The target is the chromosome segregation protein SMC from Cyanophyceae.

Target sequence: MEDINNYISAIQQEIVAEEKTVKVARLIILLIKIEKELAAVKETLAKLQNHQQKYNQDSQLSAQIEQKIATVNRLSAKISKARLNLNYYFI

Starting minibinder: MKEIIEIFESLEKEGIISKREKRKALKLFRKIAKRVSKELVEATLRIVKKLAKEAKRKKTMKGKRRTGRQILKILIETAKLFLGEKEVLQ

Co-folded model of the target and the binder:
Amino acid sequence: MEDINNYISAIQQEIVAEEKTVKVARLIILLIKIEKELAAVKETLAKLQNHQQKYNQDSQLSAQIEQKIATVNRLSAKISKARLNLNYYFI
Amino acid sequence: MKEIIEIFESLEKEGIISKREKRKALKLFRKIAKRVSKELVEATLRIVKKLAKEAKRKKTMKGKRRTGRQILKILIETAKLFLGEKEVLQ
């Protein structure tokens, strides 16, 4: 009886471990997609900032662009750290 | 591409995925590799490698097959996220 329970428990642990691996995999892929989208937004903001500096347009708009760039950089760093920690699971 | 082909061929030889599933997985991975960043391709490869290793370690063929289907699901979901639903249906 105890041997049967140990066998069932081992199978249950195998199933739980498989589900965790799949969930981590899906999260890593999603984080990479978000990082790619943030990089595209950063590139667009950088172009807007360059245009603003060249033509000396609205200083308040320039400040807003700088704030958005800082936000994108902070989010990208957080997401990169999260993805690095999750990648460790796959070592 | 050589590494992923070897992985899927090994999974087919062990009965973990079917020949049809192997062809679909390779088609999806090629579409992903052609159109997304190198970083995503490497991450996807790493995920497939880990799941393939886990599938080979399973005690039952039912467990092996379940993990094989999860590999295909992940490739489908990745392709949908980055390439769109139309590319997955081809």

Nothing here is measured in a lab: every structure and every effect is a computer prediction.

## Step 1: Position 63

We begin with p.Gly63Leu in the binder's fourth helix, where glycine has no lasting contact with the target. All told, this variant is predicted to bind far more strongly, and it becomes the parent, the design we build on.

The leucine rests against target Ile11 and Glu14, probably covering nonpolar surface that glycine leaves bare. Binder Arg57 and Arg66 also gain salt bridges, while Leu51 and Glu54 let go of target Thr21.

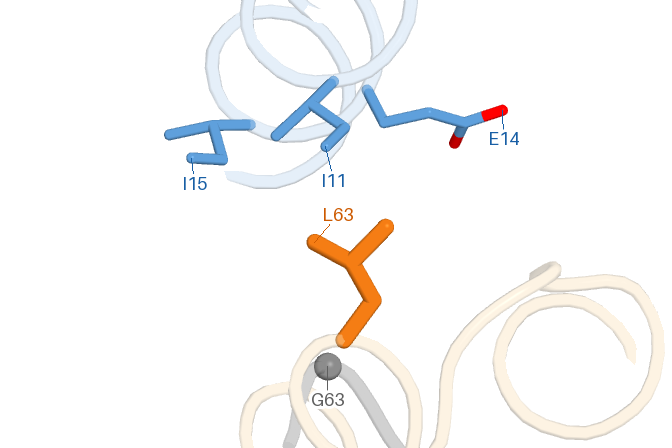
Here is p.Gly63Leu, with the old residue gray, the new one orange, and target Ile11, Glu14 and Ile15 blue. The close-ups each come from a single predicted structure, whose polar contacts are dashed; the discussion ignores those that don't recur across predictions.

## Step 2: Positions 47 and 57

In helix 3, we pair p.Ile47Arg with p.Arg57Ile. The isoleucine lies against target Ala25, Ile29 and Phe90, and the arginine forms a salt bridge with target Glu14. What the pair does, basically, is sharply reduce predicted binding, so we keep the parent.

The variant cannot be placed reliably on the target. Pushing a charge into a hydrophobic patch is a plausible cause, though we cannot separate the two replacements.

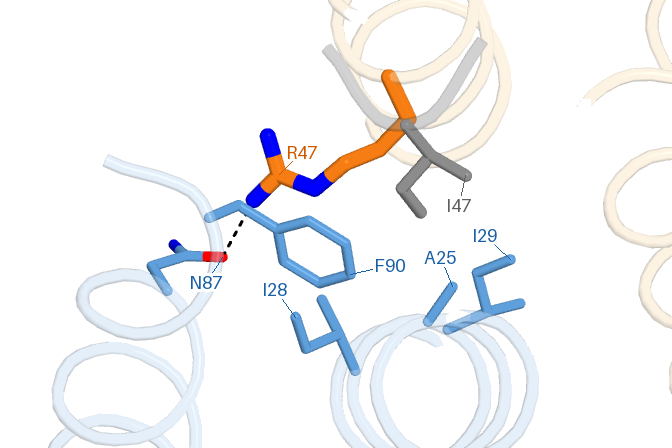
We see p.Ile47Arg among target Ala25, Ile29 and Phe90.

## Step 3: Position 67

Next is p.Thr67Ile in helix 4, where threonine touches target Glu18 and hydrogen-bonds to it. Binding-wise, the variant is predicted to be severely impaired, and the parent stays.

Isoleucine still touches Glu18 but has no hydroxyl to offer, so it likely leaves that carboxylate with a bulky, greasy neighbour. Binder Leu81 also loses some contacts.

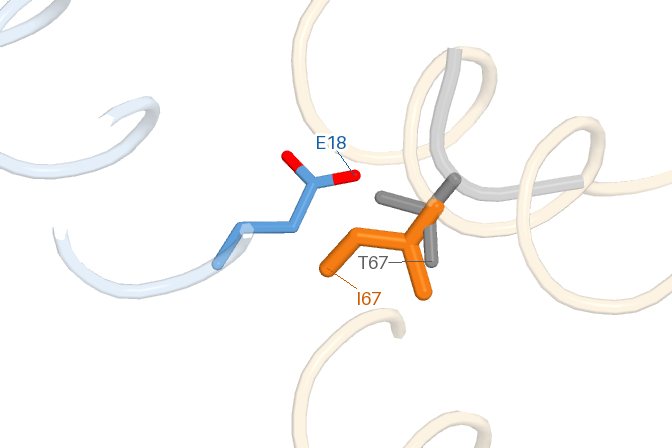
This is p.Thr67Ile beside target Glu18.

## Step 4: Position 81

Further along helix 4 comes p.Leu81Ser. The leucine touches target Leu30 and Lys33, with a backbone hydrogen bond to the latter. Against this target, the variant is modelled as about as good a binder as the parent, which we retain.

Serine keeps the backbone bond and gives up the packing, while several helix 3 contacts rearrange. The large side chain seems dispensable.

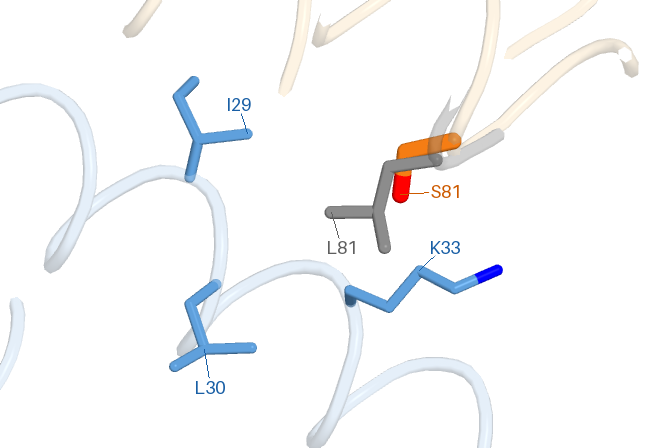
Target Ile29, Leu30 and Lys33 appear with p.Leu81Ser.

## Step 5: Positions 57 and 59

Now we combine p.Arg57Ser in helix 3 with p.Lys59Arg in the following loop. The old arginine pairs with target Glu14, and the lysine has no regular partner. Swap these in and the design ends up a stronger predicted binder, and our new parent.

Ser57 only grazes Glu14, but Arg59 takes over the salt bridge, adds a backbone hydrogen bond and lies against target Tyr7 and Ala10. Binder Leu51 and Glu54 regain target Thr21. Anchoring the loop probably helps, though neither replacement is tested alone.

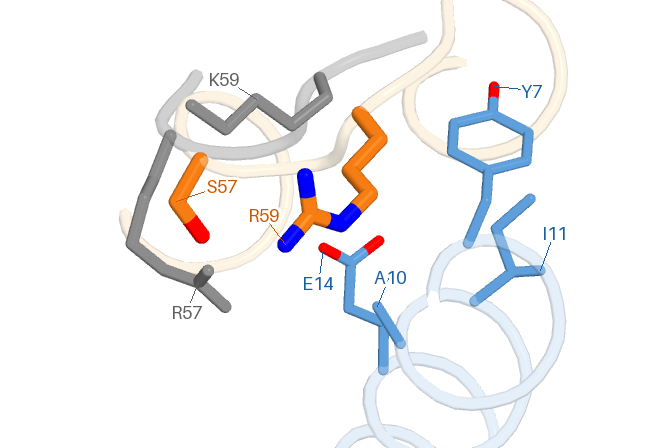
Here are p.Lys59Arg and p.Arg57Ser with target Tyr7, Ala10, Ile11 and Glu14.

## Step 6: Positions 59, 70 and 77

This step brings p.Arg59Lys in the loop, with p.Gln70Ala and p.Glu77Asp in helix 4. The arginine holds the target around Glu14, the glutamine touches target Val22, and the glutamate pairs with target Arg26. Predicted binding deteriorates after these replacements, so we drop them.

Lys59 loses the salt bridge and target Tyr7, Ala70 hardly reaches Val22, and Asp77 keeps its bridge. Several small losses may be adding up.

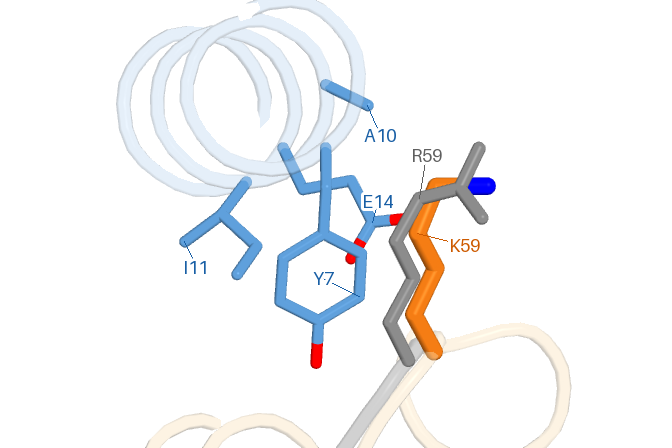
We see p.Arg59Lys near target Tyr7, Ala10 and Glu14.

## Step 7: Positions 40, 47 and 54

Helix 3 receives p.Leu40Phe, p.Ile47Val and p.Glu54Ser. On the target, the leucine meets Ile32, the isoleucine meets the patch around Ile29, and the glutamate hydrogen-bonds to Thr21. All told, the variant is expected to bind far more weakly, and the parent stands.

No trustworthy bound structure emerges. Enlarging one side chain while shortening the others might spoil the helix's fit, but we cannot assign blame.

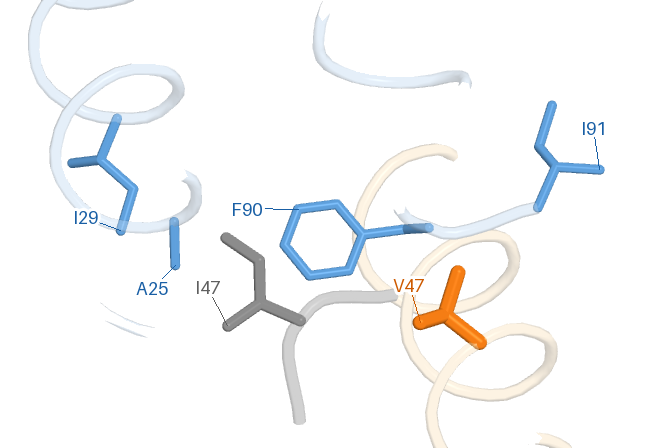
Laid onto the parent's pose, p.Ile47Val appears with target Ala25, Ile29 and Phe90.

## Step 8: Position 67

We try p.Thr67Ile on the current parent, whose threonine still hydrogen-bonds to target Glu18. What it does, basically, is cut predicted binding steeply, and we discard it.

Isoleucine again keeps the touch without the bond, and binder Lys58 also loses its salt bridge to Glu18. Seeing this penalty in two backgrounds suggests that the glutamate prefers polar company.

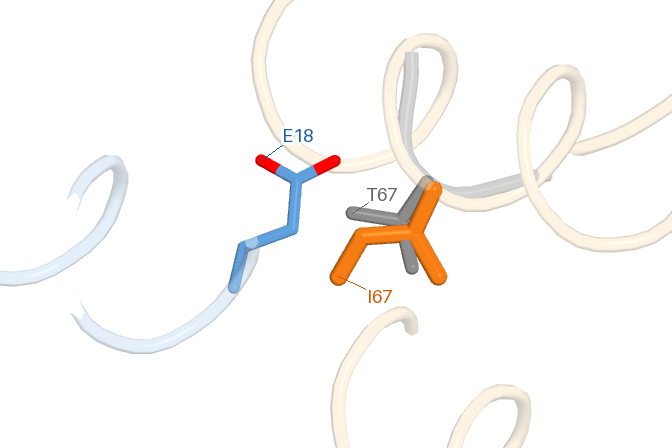
Target Glu18 is drawn beside p.Thr67Ile.

## Step 9: Position 70

One turn along helix 4, p.Gln70Ser replaces the glutamine that leans on target Val22. Binding-wise, the prediction is essentially unchanged, and we stay with the parent.

Ser70 hydrogen-bonds to target Glu18, which loses its hydrogen bond with binder Thr67 and its salt bridge with binder Lys58. The glutamate seems to trade polar partners at little cost.

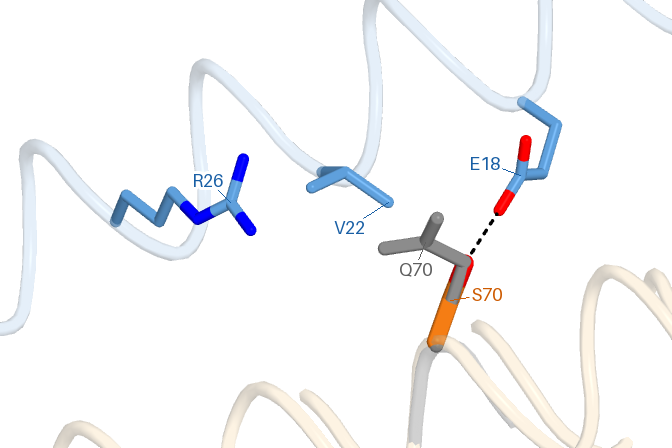
This is p.Gln70Ser with target Glu18, Val22 and Arg26.

## Step 10: Positions 47, 63 and 67

Across both contacting helices, we make p.Ile47Leu, p.Leu63Gln and p.Thr67Ile. The old residues meet, respectively, the target's Ile29 patch, its Ile11 and Ile15, and its Glu18. Against this target, the variant is predicted to be a far worse binder than the parent, and we leave it behind.

We have no dependable contacts to inspect. The threonine replacement, already costly alone, could account for this, so we learn little about the other two.

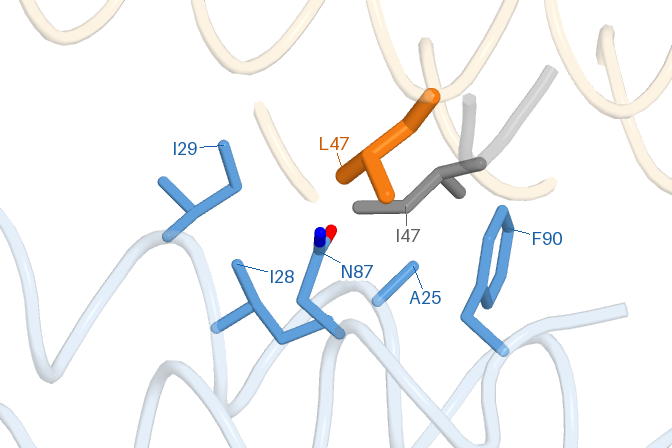
Here is p.Ile47Leu among target Ala25, Ile29 and Phe90.

## Step 11: Positions 59, 63 and 70

Next come p.Arg59Lys, p.Leu63Glu and p.Gln70Ala. On the target, the arginine bridges to Glu14, the leucine covers Ile11 and Ile15, and the glutamine touches Val22. Swap these in and the design ends up a much weaker predicted binder, so the parent remains.

Its placement is uncertain. A glutamate at binder position 63 would face hydrophobic and acidic neighbours, a likely mismatch, although the accompanying replacements may contribute.

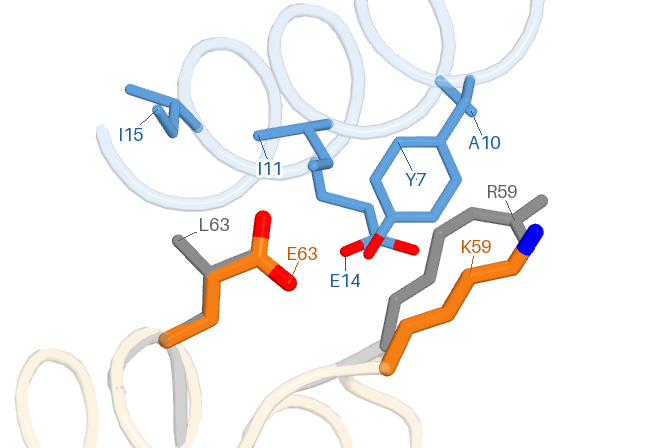
Overlaid on the parent's pose, p.Arg59Lys and p.Leu63Glu appear with target Tyr7, Ile11, Glu14 and Ile15.

## Step 12: Positions 44, 54 and 58

Now take p.Thr44Leu and p.Glu54Gln in helix 3, with p.Lys58Ala in the loop. The threonine has no consistent contact, the glutamate hydrogen-bonds to target Thr21, and the lysine engages target Glu14 and Glu18. Computed binding improves after these replacements, and this becomes the parent.

Leu44 reaches target Ile29, Gln54 keeps the Thr21 bond, and Ala58 gives up the Glu18 salt bridge. Binder Arg59 and Thr60 take over target Ile11 from Leu63. The added hydrophobic contact may help, but the credit belongs to the set.

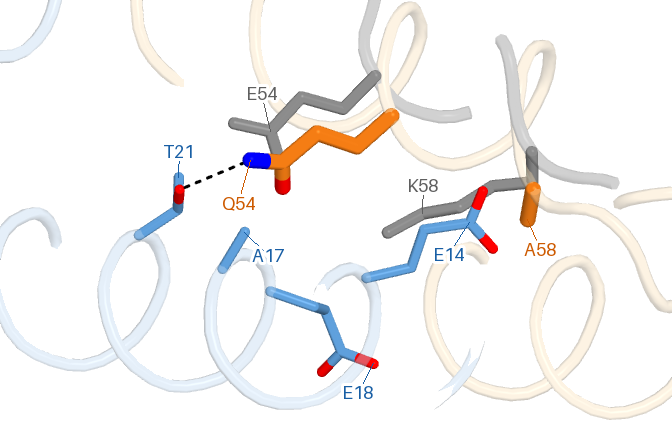
We see p.Glu54Gln and p.Lys58Ala with target Glu14, Glu18 and Thr21.

## Step 13: Positions 77 and 82

In helix 4, we pair p.Glu77Arg with p.Phe82Leu. The glutamate bridges to target Arg26, and the phenylalanine lies against target Ile32 and Lys33. What the pair does, basically, is greatly reduce modelled binding, so neither is kept.

Arg77 puts a positive charge beside Arg26, Leu82 loses Ile32, and binder Leu44 and Ile47 lose target Ile29. Repulsion and thinner packing are both plausible causes.

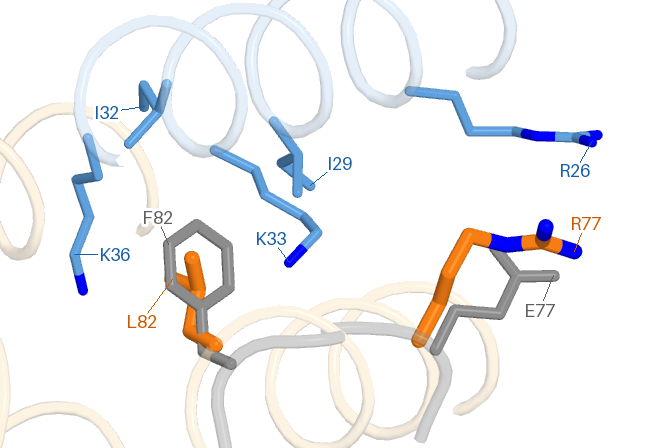
Target Arg26, Ile32 and Lys33 accompany p.Phe82Leu and p.Glu77Arg.

## Step 14: Positions 57, 73 and 77

Here we have p.Ser57Arg in helix 3, plus p.Lys73Tyr and p.Glu77Tyr in helix 4. The serine grazes target Glu14, the lysine sits near the like charge of target Arg26, and the glutamate pairs with that arginine. Binding-wise, the variant is predicted to be about unchanged, and the parent stays.

Arg57 only brushes Glu14, and Tyr73 finds no stable partner. Tyr77 lies against target Arg26 and Ile29 and hydrogen-bonds to the arginine's backbone. These contacts, with less repulsion, may offset the lost salt bridge.

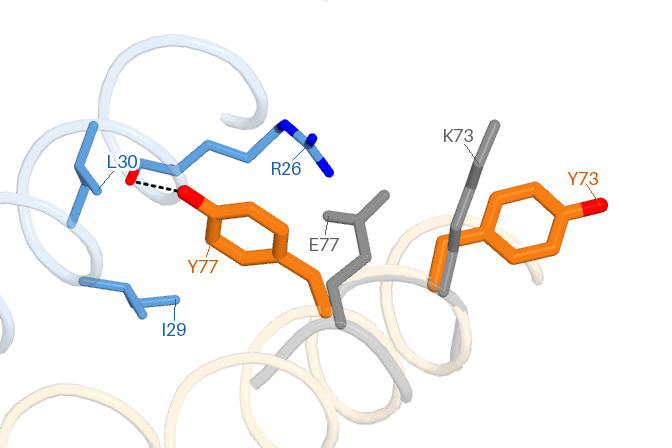
Here are p.Glu77Tyr and p.Lys73Tyr with target Arg26, Ile29 and Leu30.

## Step 15: Positions 39, 44 and 73

We move to p.Glu39Asp and p.Leu44Lys in helix 3, with p.Lys73Arg in helix 4. On the target, the glutamate bridges to Arg83 near Glu35, the leucine touches Ile29, and the lysine neighbours Arg26. Against this target, the variant is computed to be a much worse binder than the parent, which we keep.

No reliable arrangement is found. Placing charged Lys44 against the target's hydrophobic Ile29 is a reasonable suspect, but it is not tested alone.

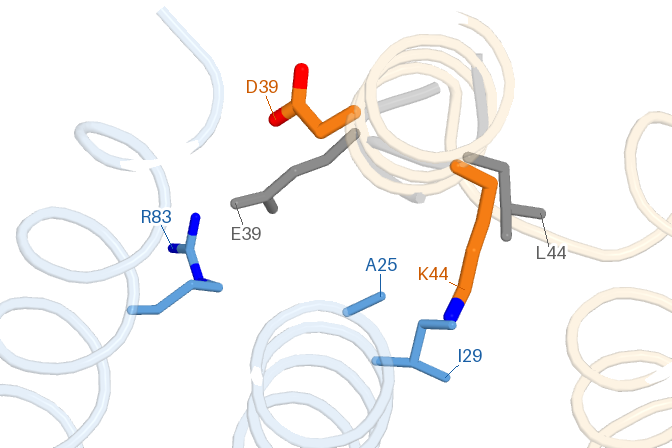
Set onto the parent's pose, p.Glu39Asp and p.Leu44Lys appear with target Ala25, Ile29 and Arg83.

## Step 16: Positions 43 and 81

Consider p.Ala43Gln in helix 3 with p.Leu81Ala in helix 4. The alanine skims target Ile28 and Ile32, while the leucine touches target Lys33 and shares a backbone hydrogen bond with it. Swap these in and the design is predicted to bind much like the parent, so we pass over them.

Gln43 settles against both isoleucines and hydrogen-bonds to target Asn87, and Ala81 preserves the Lys33 contacts. The contacts do not explain why no gain follows.

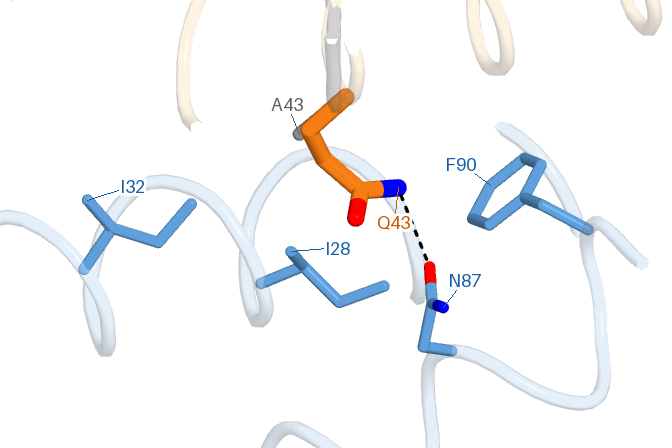
This is p.Ala43Gln with target Ile28, Ile32 and Asn87.

## Step 17: Positions 59 and 60

In the loop, we make p.Arg59Lys and p.Thr60Ile. The arginine spans target Tyr7, Ala10, Ile11 and Glu14, and the threonine touches Ile11. Predicted binding remains comparable after these replacements, and the parent is retained.

Lys59 keeps the packing and backbone bond without the salt bridge, while Ile60 makes only glancing contact. A long side chain lying along the target may matter more here than the bridge.

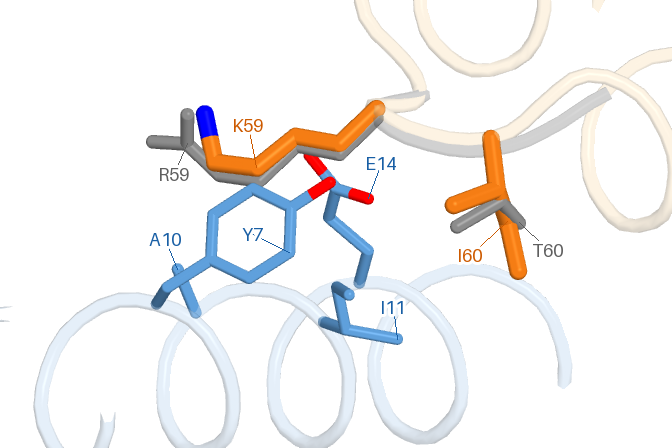
We see p.Arg59Lys and p.Thr60Ile beside target Tyr7, Ala10, Ile11 and Glu14.

## Step 18: Position 54

In helix 3, p.Gln54Tyr replaces the glutamine that touches and hydrogen-bonds to target Thr21. All told, the variant is predicted to bind more weakly, and we set it aside.

Tyrosine rests on target Ala17 and Thr21 without the hydrogen bond, and binder Lys50, Thr60 and Leu63 change contacts. The ring's bulk may disturb its neighbours, compounding the lost bond.

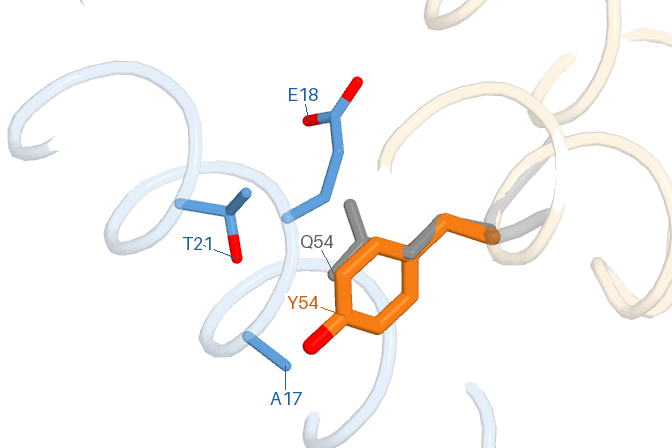
Target Ala17, Glu18 and Thr21 are drawn with p.Gln54Tyr.

## The resulting design

The best design comes from step 12 and is predicted to bind far more strongly than the start, with a confidently modelled interface. It carries p.Thr44Leu, p.Glu54Gln, p.Arg57Ser, p.Lys58Ala, p.Lys59Arg and p.Gly63Leu.

Final sequence: MKEIIEIFESLEKEGIISKREKRKALKLFRKIAKRVSKELVEALLRIVKKLAKQAKSARTMKLKRRTGRQILKILIETAKLFLGEKEVLQ

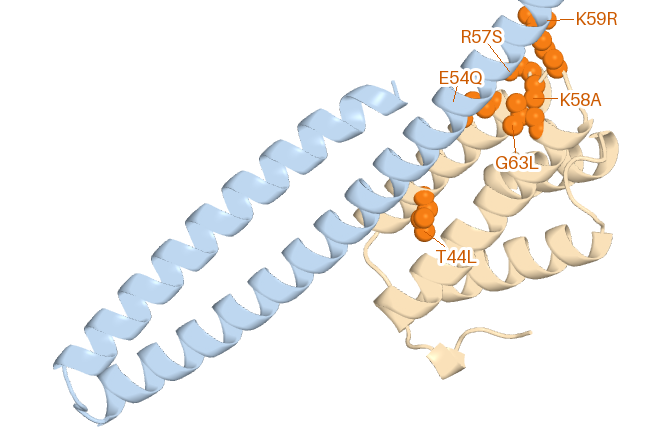
The whole complex shows the target in pale blue and the binder in pale orange, with side chains that differ from the start as orange spheres.

So what does this target want? The predictions favor leucine at binder position 63, near target Ile11 and Ile15, the clearest gain from a single replacement. They also favor hydrophobic residues at binder positions 40, 44, 47 and 82, over the target surface around Ile29 and Ile32, though that evidence comes from combined replacements.

Between those patches, they favor polar partners: binder Thr67 for target Glu18, and binder Gln54 for target Thr21. A long, basic side chain suits binder position 59, and glutamate or perhaps tyrosine suits position 77. Positions 70 and 81 tolerate serine.

The predictions argue directly against isoleucine at binder position 67 and tyrosine at 54. More tentatively, they argue against charges at 44, 47 or 63, and against a positive residue at 77, facing target Arg26.